Designing an antibody against an OmpA/MotB family protein

An arginine on a helix, flanked by a tyrosine and a histidine, marks this site on an OmpA/MotB family protein from Alcaligenaceae. The binder is an antibody Fv. Every structure and outcome here is a computer prediction, untested by experiment.

Target: MSFRISNEILFPSGQADLALTGSDVLDRLANVLARNPYPLSIEGHTDIIPIQNDRFASNWELATARATSVVRYLSRHGIASDRMRAVGYAHTRPLTTNDTPQGRSTNRRVELIMDIPPAR

Starting design: VH: QVQLQQPGAELVKPGASVKLSCKASGYTSPNKLIHWVKQRPGHGLEWIGEIFTGRGRTNYNEKIQKKATLTADKSSSTAFMQLSSLTSEDSAVYYCARLNPQLVLDVWGAGTTVTVSS VL: DILLTQSPAILSVSPGERVSFSCRASQSVDDYLHWYQQRTNGSPRLLIKYASESVSGIPSRFSGSGSGTDFTLSINSVESEDIANYYCQQDNSYPYTFGSGTKLEIK

Folding the sequences together gives this model.
């Protein structure tokens, strides 16, 4: 099972610090995630446009830092730390074209992937 | 804007209990992490504990004698700390503070001054 | 518990001077160290987060540095409004702990 959250909801532009709107979404998600013990992969994605600022050397650092921010937030809000991993993919896993603003917006996301075992 | 409102003062007798309130406003979600901090005159700041108001989940400073009980009323956006079996060592200013999305205590209440006297 | 030791207990400086506050942790807190200002009769006010990161609404004369066990808060040109107590705080490990504080006085 997976959840996709737009980076524009979670973070200010070019930053890995959670915005208030992002924290509200993660508060609701934490209530759902707390109901089970399943492993979680928190995966950061960017569009193709390279980040250029003093904090992040590349979209890899930005994507991974964003995933880490989500993990730390969920951990402080009751999700067991040993369930989670933070992963950065940068621009390498697009959902759609990077050639349009809408395509790039769709690609700028964090994915939360819950590993639910098959029914028996 | 997030704000935390606390009553200014409480005068109580030794052995009694007091329930301190911390009312939050300016939030878009009722699920908040509220922390409580004690400051005695001439002493520094001491962390008491935290409560996640959405589920009532608490975490306490184990080194402090279990003096405090944290609760929350989600419908009124209010966190509470009950202090029991009060002694003069409980005379202090008690702050509430919220944990922001960056996981830092950035908004603090004005504090409630508790005076325990006979 | 992680003990945070602040020195000196009192700093007395003239307006416009640079001042530095020291905070030393009993074990590594990585960069999970934050600085607060508390004026007389006031609440703690967050100045610097994560050792060196700026906080919105805080004057740029405040800066922080350090990691691990040794941390410094600096004011590059002290103003009269900066008269306060200054505390460091760590959240690397529970329980959260605060430093002993440094009082800033203006001559």
């Amino acid at each position: 099972m997976s959840f996709r959250i737009s980076n524009e909801i979670l973070f200010p532009s070019g930053q890995a610090d959670l915005a208030l709107t992002g924290s509200d979404v993660l508060d609701r998600l934490a209530n759902v995630l707390a109901r089970n013990p399943y492993p979680l992969s928190i995966e950061g994605h960017t569009d193709i446009i390279p980040i250029q600022n003093d904090r992040f050397a590349s979209n890899w650092e930005l994507a991974t830092a964003r995933a880490t921010s989500v993990v730390r937030y969920l951990s402080r809000h009751g999700i067991a730390s040993d369930r989670m991993r933070a992963v950065g993919y940068a621009h390498t896993r697009p959902l759609t074209t990077n050639d349009t603003p809408q395509g790039r917006s769709t690609n700028r996301r964090v994915e939360l992937i819950m590993d639910i075992p098959p029914a028996r | 804007q997030v704000q935390l409102q606390q009553p200014g003062a409480e005068l109580v007798k030794p052995g009694a209990s007091v329930k301190l309130s911390c009312k939050a406003s300016g939030y878009t979600s009722p699920n908040k992490l509220i922390h409580w901090v004690k400051q005695r005159p001439g002493h520094g700041l001491e962390w008491i504990g935290e409560i996640f108001t959405g589920r009532g989940r608490t975490n306490y400073n184990e080194k402090i004698q279990k003096k405090a009980t944290l609760t929350a009323d989600k419908s009124s956006s209010t966190a509470f700390m009950q202090l029991s079996s009060l002694t003069s060592e409980d005379s202090a200013v008690y702050y509430c503070a919220r944990l922001n999305p960056q996981l830092v205590l950035d908004v603090w209440g004005a504090g409630t001054t508790v005076t325990v006297s006979s | 518990d992680i003990l945070l030791t602040q020195s000196p207990a009192i700093l007395s400086v003239s307006p416009g001077e640079r001042v530095s506050f020291s905070c030393r942790a009993s074990q590594s807190v990585d960069d999970y160290l934050h600085w607060y200002q508390q004026r007389t009769n006031g609440s703690p006010r967050l100045l610097i987060k994560y050792a060196s990161e700026s906080v919105s609404g805080i004057p740029s004369r405040f800066s922080g540095s350090g990691s691990g066990t040794d941390f410094t808060l600096s004011i590059n040109s002290v103003e009269s409004e900066d008269i306060a107590n200054y505390y460091c705080q760590q959240d690397n490990s529970y329980p959260y702990t605060f430093g002993s504080g440094t009082k800033l006085e203006i001559k």

Numbering is sequential along each chain. Antibody residues are marked heavy or light, and all others belong to the target.

That arginine is Arg76. At the start, heavy Leu103 rests against it, Arg72 and Tyr73, while heavy Leu33 and heavy Phe52 touch His77. Nearby, heavy CDR-H3 covers Leu18 to Leu20, and CDR-H1 meets Asp24 and Asp27. Each mutant is made from and compared with the incumbent, the best design so far.

Problem. What happens on changing heavy asparagine 31 to serine and heavy leucine 33 to phenylalanine in CDR-H1, with heavy proline 101 to glutamate in CDR-H3?

Solution. This mutant is much less likely to bind, by the model, and is discarded. The original side chains touch Asp27, the Arg76 and His77 pair, and the patch around Leu20, respectively. A charge may suit that largely nonpolar patch poorly, but no reliable complex emerges and no edit can be singled out.

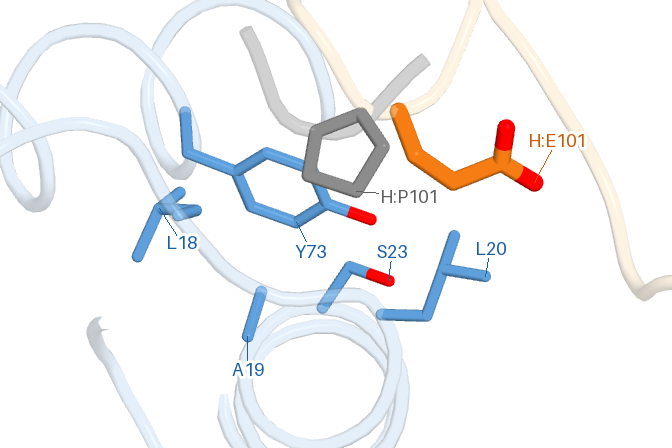
Heavy proline 101 to glutamate beside Leu18, Ala19, Leu20 and Ser23, with the old side chain gray, the new one orange and target residues blue. Each close-up shows one of several predicted models, with close polar atoms joined by dashes; only those that persist from model to model count as bonds in the text.

Problem. How does heavy proline 101 to histidine fare alone?

Solution. It is predicted to bind more tightly and becomes the incumbent. Histidine keeps proline's contacts with Ala19 and Leu20 but gives up Leu18 and Ser23. Light Tyr94 gains Arg76, while heavy Ser29 and heavy Gln102 lose contacts. The ring may fit Leu20 well, though these contacts do not readily explain the gain.

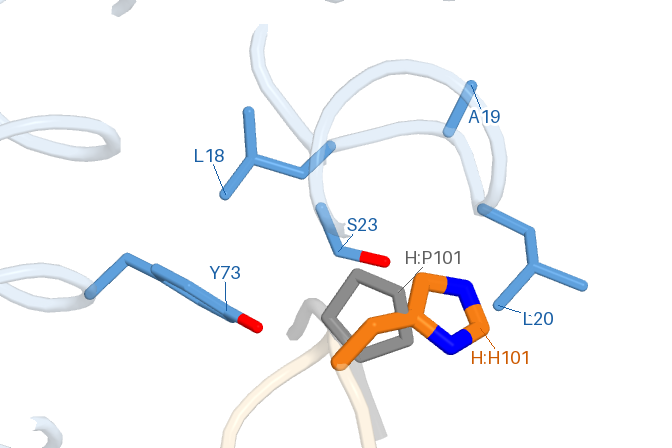
Heavy proline 101 to histidine near Leu18, Ala19, Leu20 and Ser23.

Problem. What follows from heavy phenylalanine 52 to leucine in CDR-H2, light glutamate 53 to glutamine in CDR-L2 and light tyrosine 96 to phenylalanine in CDR-L3?

Solution. The trio is predicted to improve binding, and all three carry forward. Heavy Leu52 still touches His77, and light Phe96 lies against Arg76 where tyrosine made a hydrogen bond. Glutamine removes a negative charge near Asp17, at the cost of a salt bridge to Arg55. Heavy Ser29 and heavy Asn31 gain hydrogen bonds to the target's Asp27 and Asn31, respectively. Reduced repulsion may help, but the credit cannot be divided.

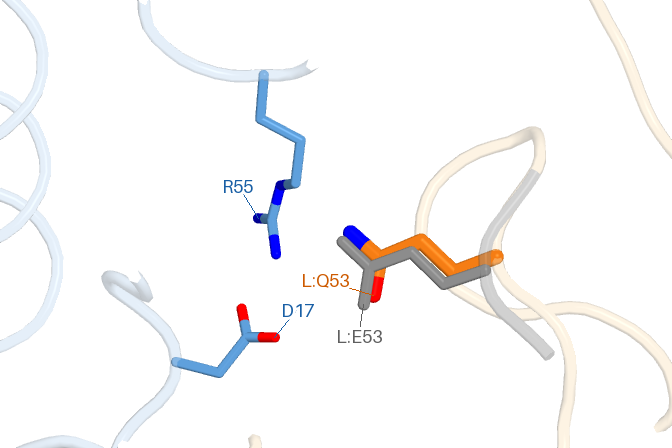
Light glutamate 53 to glutamine near Asp17 and Arg55.

Problem. What does heavy leucine 33 to phenylalanine do by itself?

Solution. The edit is predicted to impair binding severely and is dropped. Like leucine, the ring touches Arg76 and His77. Heavy Lys32 gains a salt bridge to Asp27, but hydrogen bonds from heavy Asn31 and the light Asp91 backbone disappear. The extra bulk probably crowds the helix.

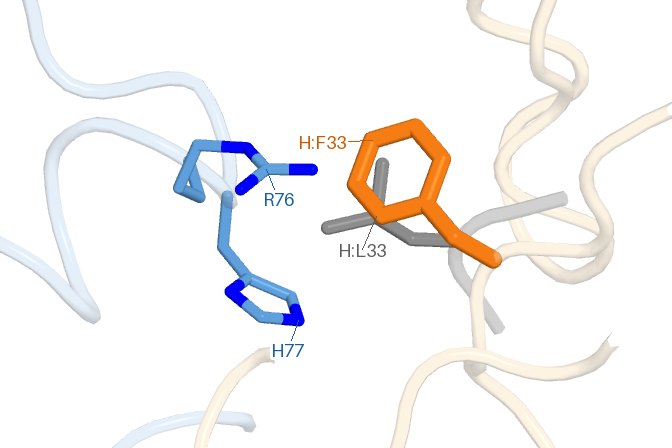
Heavy leucine 33 to phenylalanine beside Arg76 and His77.

Problem. And heavy leucine 33 to alanine?

Solution. This mutant is expected to be a stronger binder and takes over as incumbent. Alanine gives up Arg76 and His77, and the light Asp91 backbone loses its hydrogen bond to Arg76. However, heavy Asn31 now presses against Asp27, which also pairs with heavy Lys32. Alanine beats leucine, which beats phenylalanine, suggesting that less bulk lets the loop settle better.

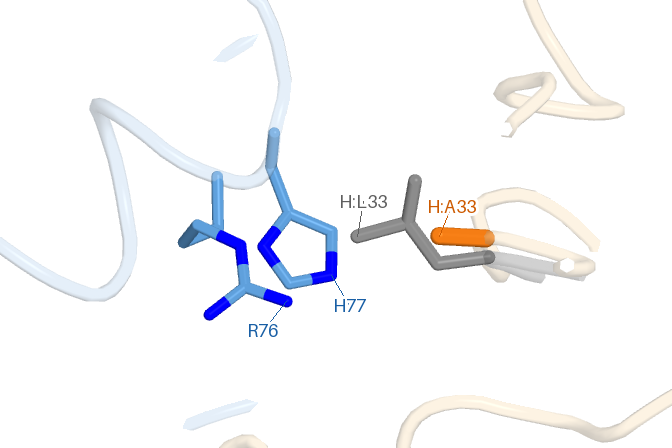
Heavy leucine 33 to alanine beside Arg76 and His77.

Problem. What comes of heavy glycine 56 to aspartate and heavy arginine 57 to leucine in CDR-H2, with heavy histidine 101 to proline?

Solution. The combination is predicted to be tolerated, with no real change, so the incumbent stays. Heavy position 56 has no lasting target contact either way, and leucine loses arginine's hydrogen bond to the Gly78 backbone. Proline regains Leu18 and Ser23, and new hydrogen bonds reach Leu18, Ser23 and Arg76 from elsewhere. Gains and losses may cancel.

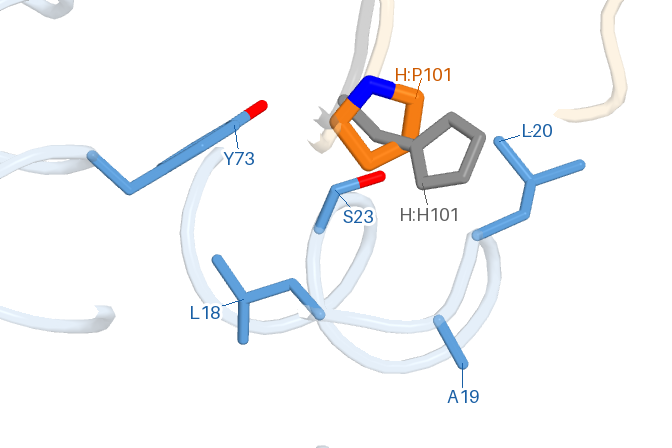
Heavy histidine 101 to proline near Leu18, Ala19, Leu20 and Ser23.

Problem. How do heavy serine 29 to isoleucine in CDR-H1, heavy leucine 103 to valine in CDR-H3 and light aspartate 91 to glutamate in CDR-L3 fare together?

Solution. The mutant is predicted to bind far more weakly and is set aside. Isoleucine forfeits serine's hydrogen bond to Asp27. The shorter valine keeps Tyr73 and Arg76 but misses Arg72, and the longer glutamate moves the salt bridge from Arg76 to Arg72. Any of these could contribute.

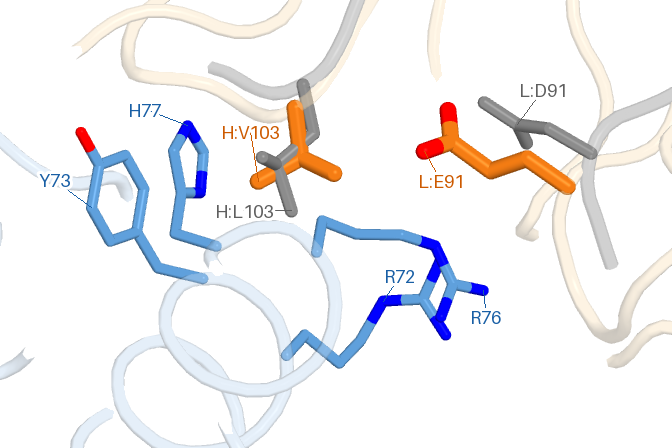
Heavy leucine 103 to valine and light aspartate 91 to glutamate near Arg72, Tyr73, Arg76 and His77.

Problem. What is the effect of heavy leucine 103 to glutamate?

Solution. It is predicted to be highly damaging and is not kept. Glutamate gains a salt bridge to Arg76 and a hydrogen bond to His77, but loses leucine's contact with Arg72, while heavy Leu99 leaves Arg76. The new bonds probably fail to repay the cost of stripping water from a charge and replacing nonpolar packing.

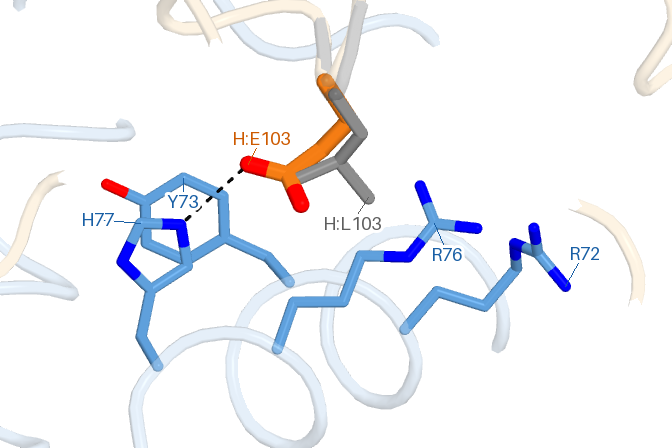
Heavy leucine 103 to glutamate among Arg72, Tyr73, Arg76 and His77.

Problem. What about heavy serine 29 to leucine, with light aspartate 91 to serine and light tyrosine 94 to tryptophan in CDR-L3?

Solution. The model makes this mutant much less likely to bind, and the incumbent holds. Tryptophan lies against Arg76, which tyrosine only grazes. But leucine loses the hydrogen bond to Asp27, and light Ser91 trades the Arg76 salt bridge for a backbone hydrogen bond to Arg72. The polar losses may outweigh the added packing.

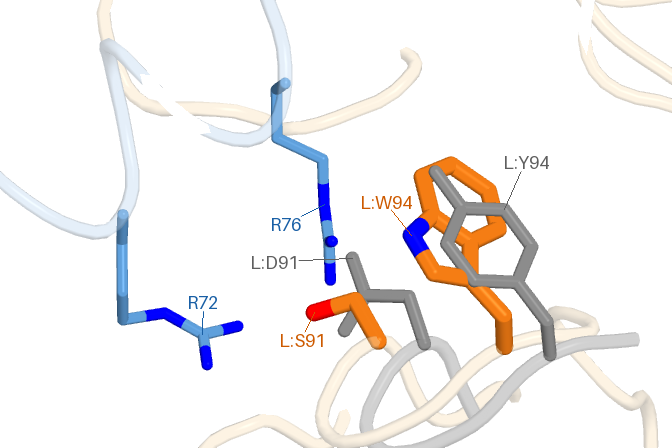
Light aspartate 91 to serine and light tyrosine 94 to tryptophan near Arg72 and Arg76.

Problem. Where does heavy histidine 101 to valine lead?

Solution. The result is expected to be a weaker binder, so histidine stays. Valine keeps Ala19 and adds Leu18 and Ser23, but misses Leu20. Histidine and proline both reach Leu20, which suggests that this nonpolar contact is the valuable one.

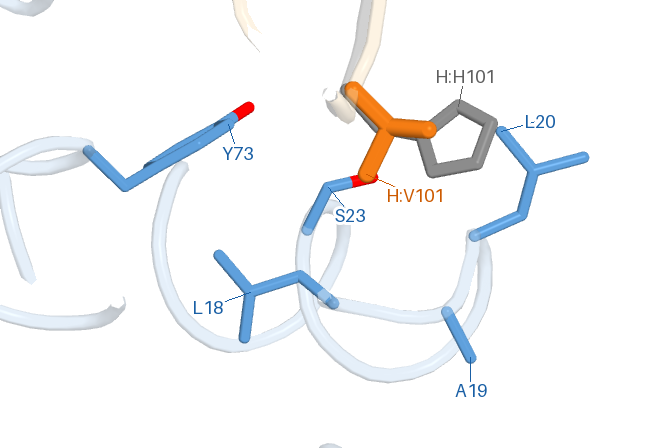
Heavy histidine 101 to valine near Leu18, Ala19, Leu20 and Ser23.

Problem. What results from heavy lysine 32 to tyrosine in CDR-H1, heavy arginine 55 to tyrosine in CDR-H2 and light tyrosine 32 to tryptophan in CDR-L1?

Solution. These edits are predicted to impair binding greatly and are dropped. In the incumbent, the lysine pairs with Asp27, the arginine skims the target's Asn31, Ala34 and Gly78, and the tyrosine rests on Arg72. Lost charge or added bulk could be responsible, but the model cannot place the mutant reliably.

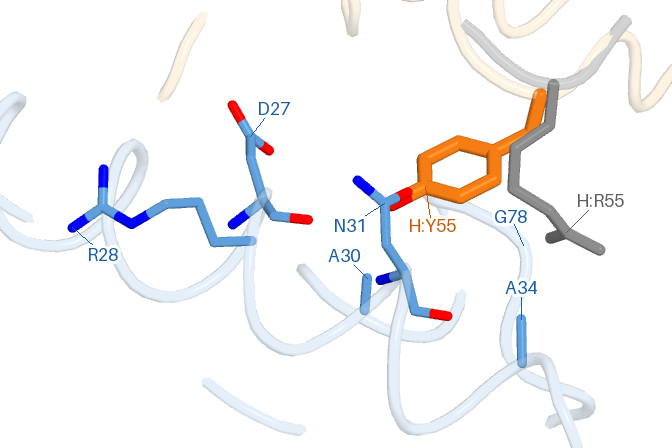
Heavy arginine 55 to tyrosine, laid onto the incumbent's pose, near the target's Asp27, Asn31, Ala34 and Gly78.

Problem. How does heavy leucine 103 to isoleucine compare?

Solution. It is predicted to bind more weakly, and leucine remains. Isoleucine touches the same Arg72, Tyr73 and Arg76, but light Asp91 shifts its salt bridge from Arg76 to Arg72. Since the two side chains are isomers, shape is the likely cause: isoleucine branches closer to the backbone.

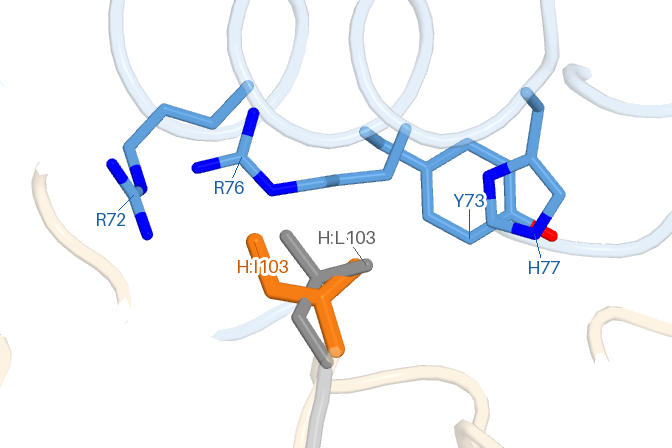
Heavy leucine 103 to isoleucine among Arg72, Tyr73, Arg76 and His77.

Problem. What happens with heavy leucine 103 to phenylalanine, light tyrosine 32 to isoleucine and, in CDR-L2, light tyrosine 50 to leucine?

Solution. The mutant is expected to be a far weaker binder and is discarded. All three original side chains border Arg72, light Tyr50 only faintly. Reshaping them together may spoil the fit, though without a dependable modelled complex the cause stays open.

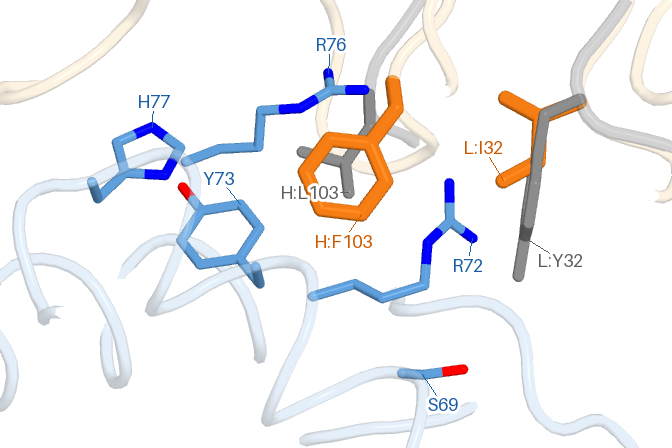
Heavy leucine 103 to phenylalanine and light tyrosine 32 to isoleucine near Arg72, Tyr73, Arg76 and His77.

Problem. And heavy leucine 103 to proline?

Solution. Proline is predicted to be very damaging and is not adopted. It keeps leucine's three partners, and light Asp31 and light Tyr50 gain contacts with Arg72, but light Asp91 loses its salt bridge to Arg76. The short, rigid ring probably fills the space less well and may strain the loop.

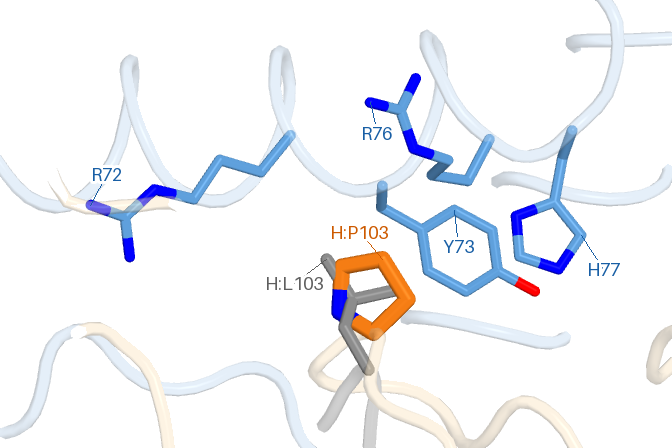
Heavy leucine 103 to proline among Arg72, Tyr73, Arg76 and His77.

Problem. What do heavy arginine 57 to alanine, light tyrosine 50 to tryptophan and light aspartate 91 to tyrosine do together?

Solution. The mutant is predicted to bind much more weakly, leaving the incumbent in place. Alanine loses Gly78, and tryptophan loses a faint touch on Arg72. Light Tyr91 lies against Arg76 without aspartate's salt bridge, and heavy Leu99 leaves Arg76. The missing charge is a plausible cause, though it is not tested alone.

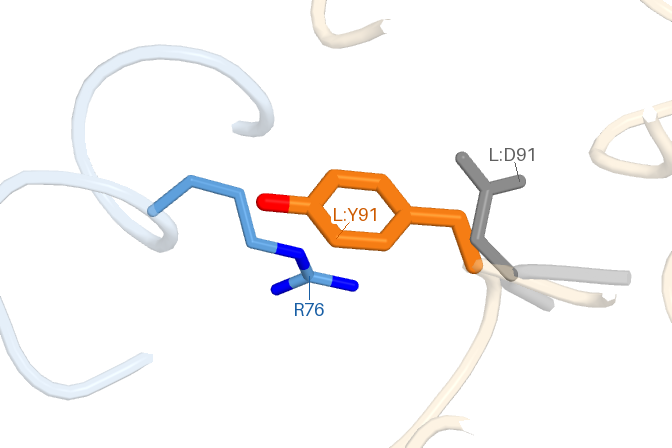
Light aspartate 91 to tyrosine beside Arg76.

The best design overall carries heavy Ala33, Leu52 and His101 with light Gln53 and Phe96. It is predicted to bind far more tightly than the start, with a confidently modelled interface.

Final design: VH: QVQLQQPGAELVKPGASVKLSCKASGYTSPNKAIHWVKQRPGHGLEWIGEILTGRGRTNYNEKIQKKATLTADKSSSTAFMQLSSLTSEDSAVYYCARLNHQLVLDVWGAGTTVTVSS VL: DILLTQSPAILSVSPGERVSFSCRASQSVDDYLHWYQQRTNGSPRLLIKYASQSVSGIPSRFSGSGSGTDFTLSINSVESEDIANYYCQQDNSYPFTFGSGTKLEIK

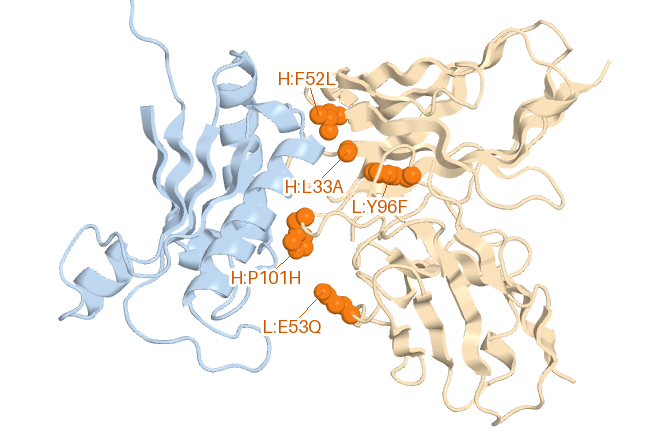
The final complex, with the target pale blue, the binder pale orange and side chains that differ from the start as orange spheres.

The predictions favor leucine at heavy 103 against Arg72, Tyr73 and Arg76, a small side chain at heavy 33, and a residue at heavy 101 that reaches Leu20, such as histidine. These preferences rest on single edits.

Less directly, they favor surrounding Arg76 with light Asp91, light Phe96 and heavy Leu99, and offering Asp27 polar or positive partners in heavy Ser29, Asn31 and Lys32. Heavy Leu52 on His77, heavy Arg57 on Gly78, light Tyr32 on Arg72 and a neutral light 53 near Asp17 complete the arrangement.

They argue against bulk at heavy 33 and against charge or altered shape at heavy 103. Mutants that give up the light Asp91 salt bridge to Arg76 fare poorly, and new contacts alone do not promise tighter predicted binding.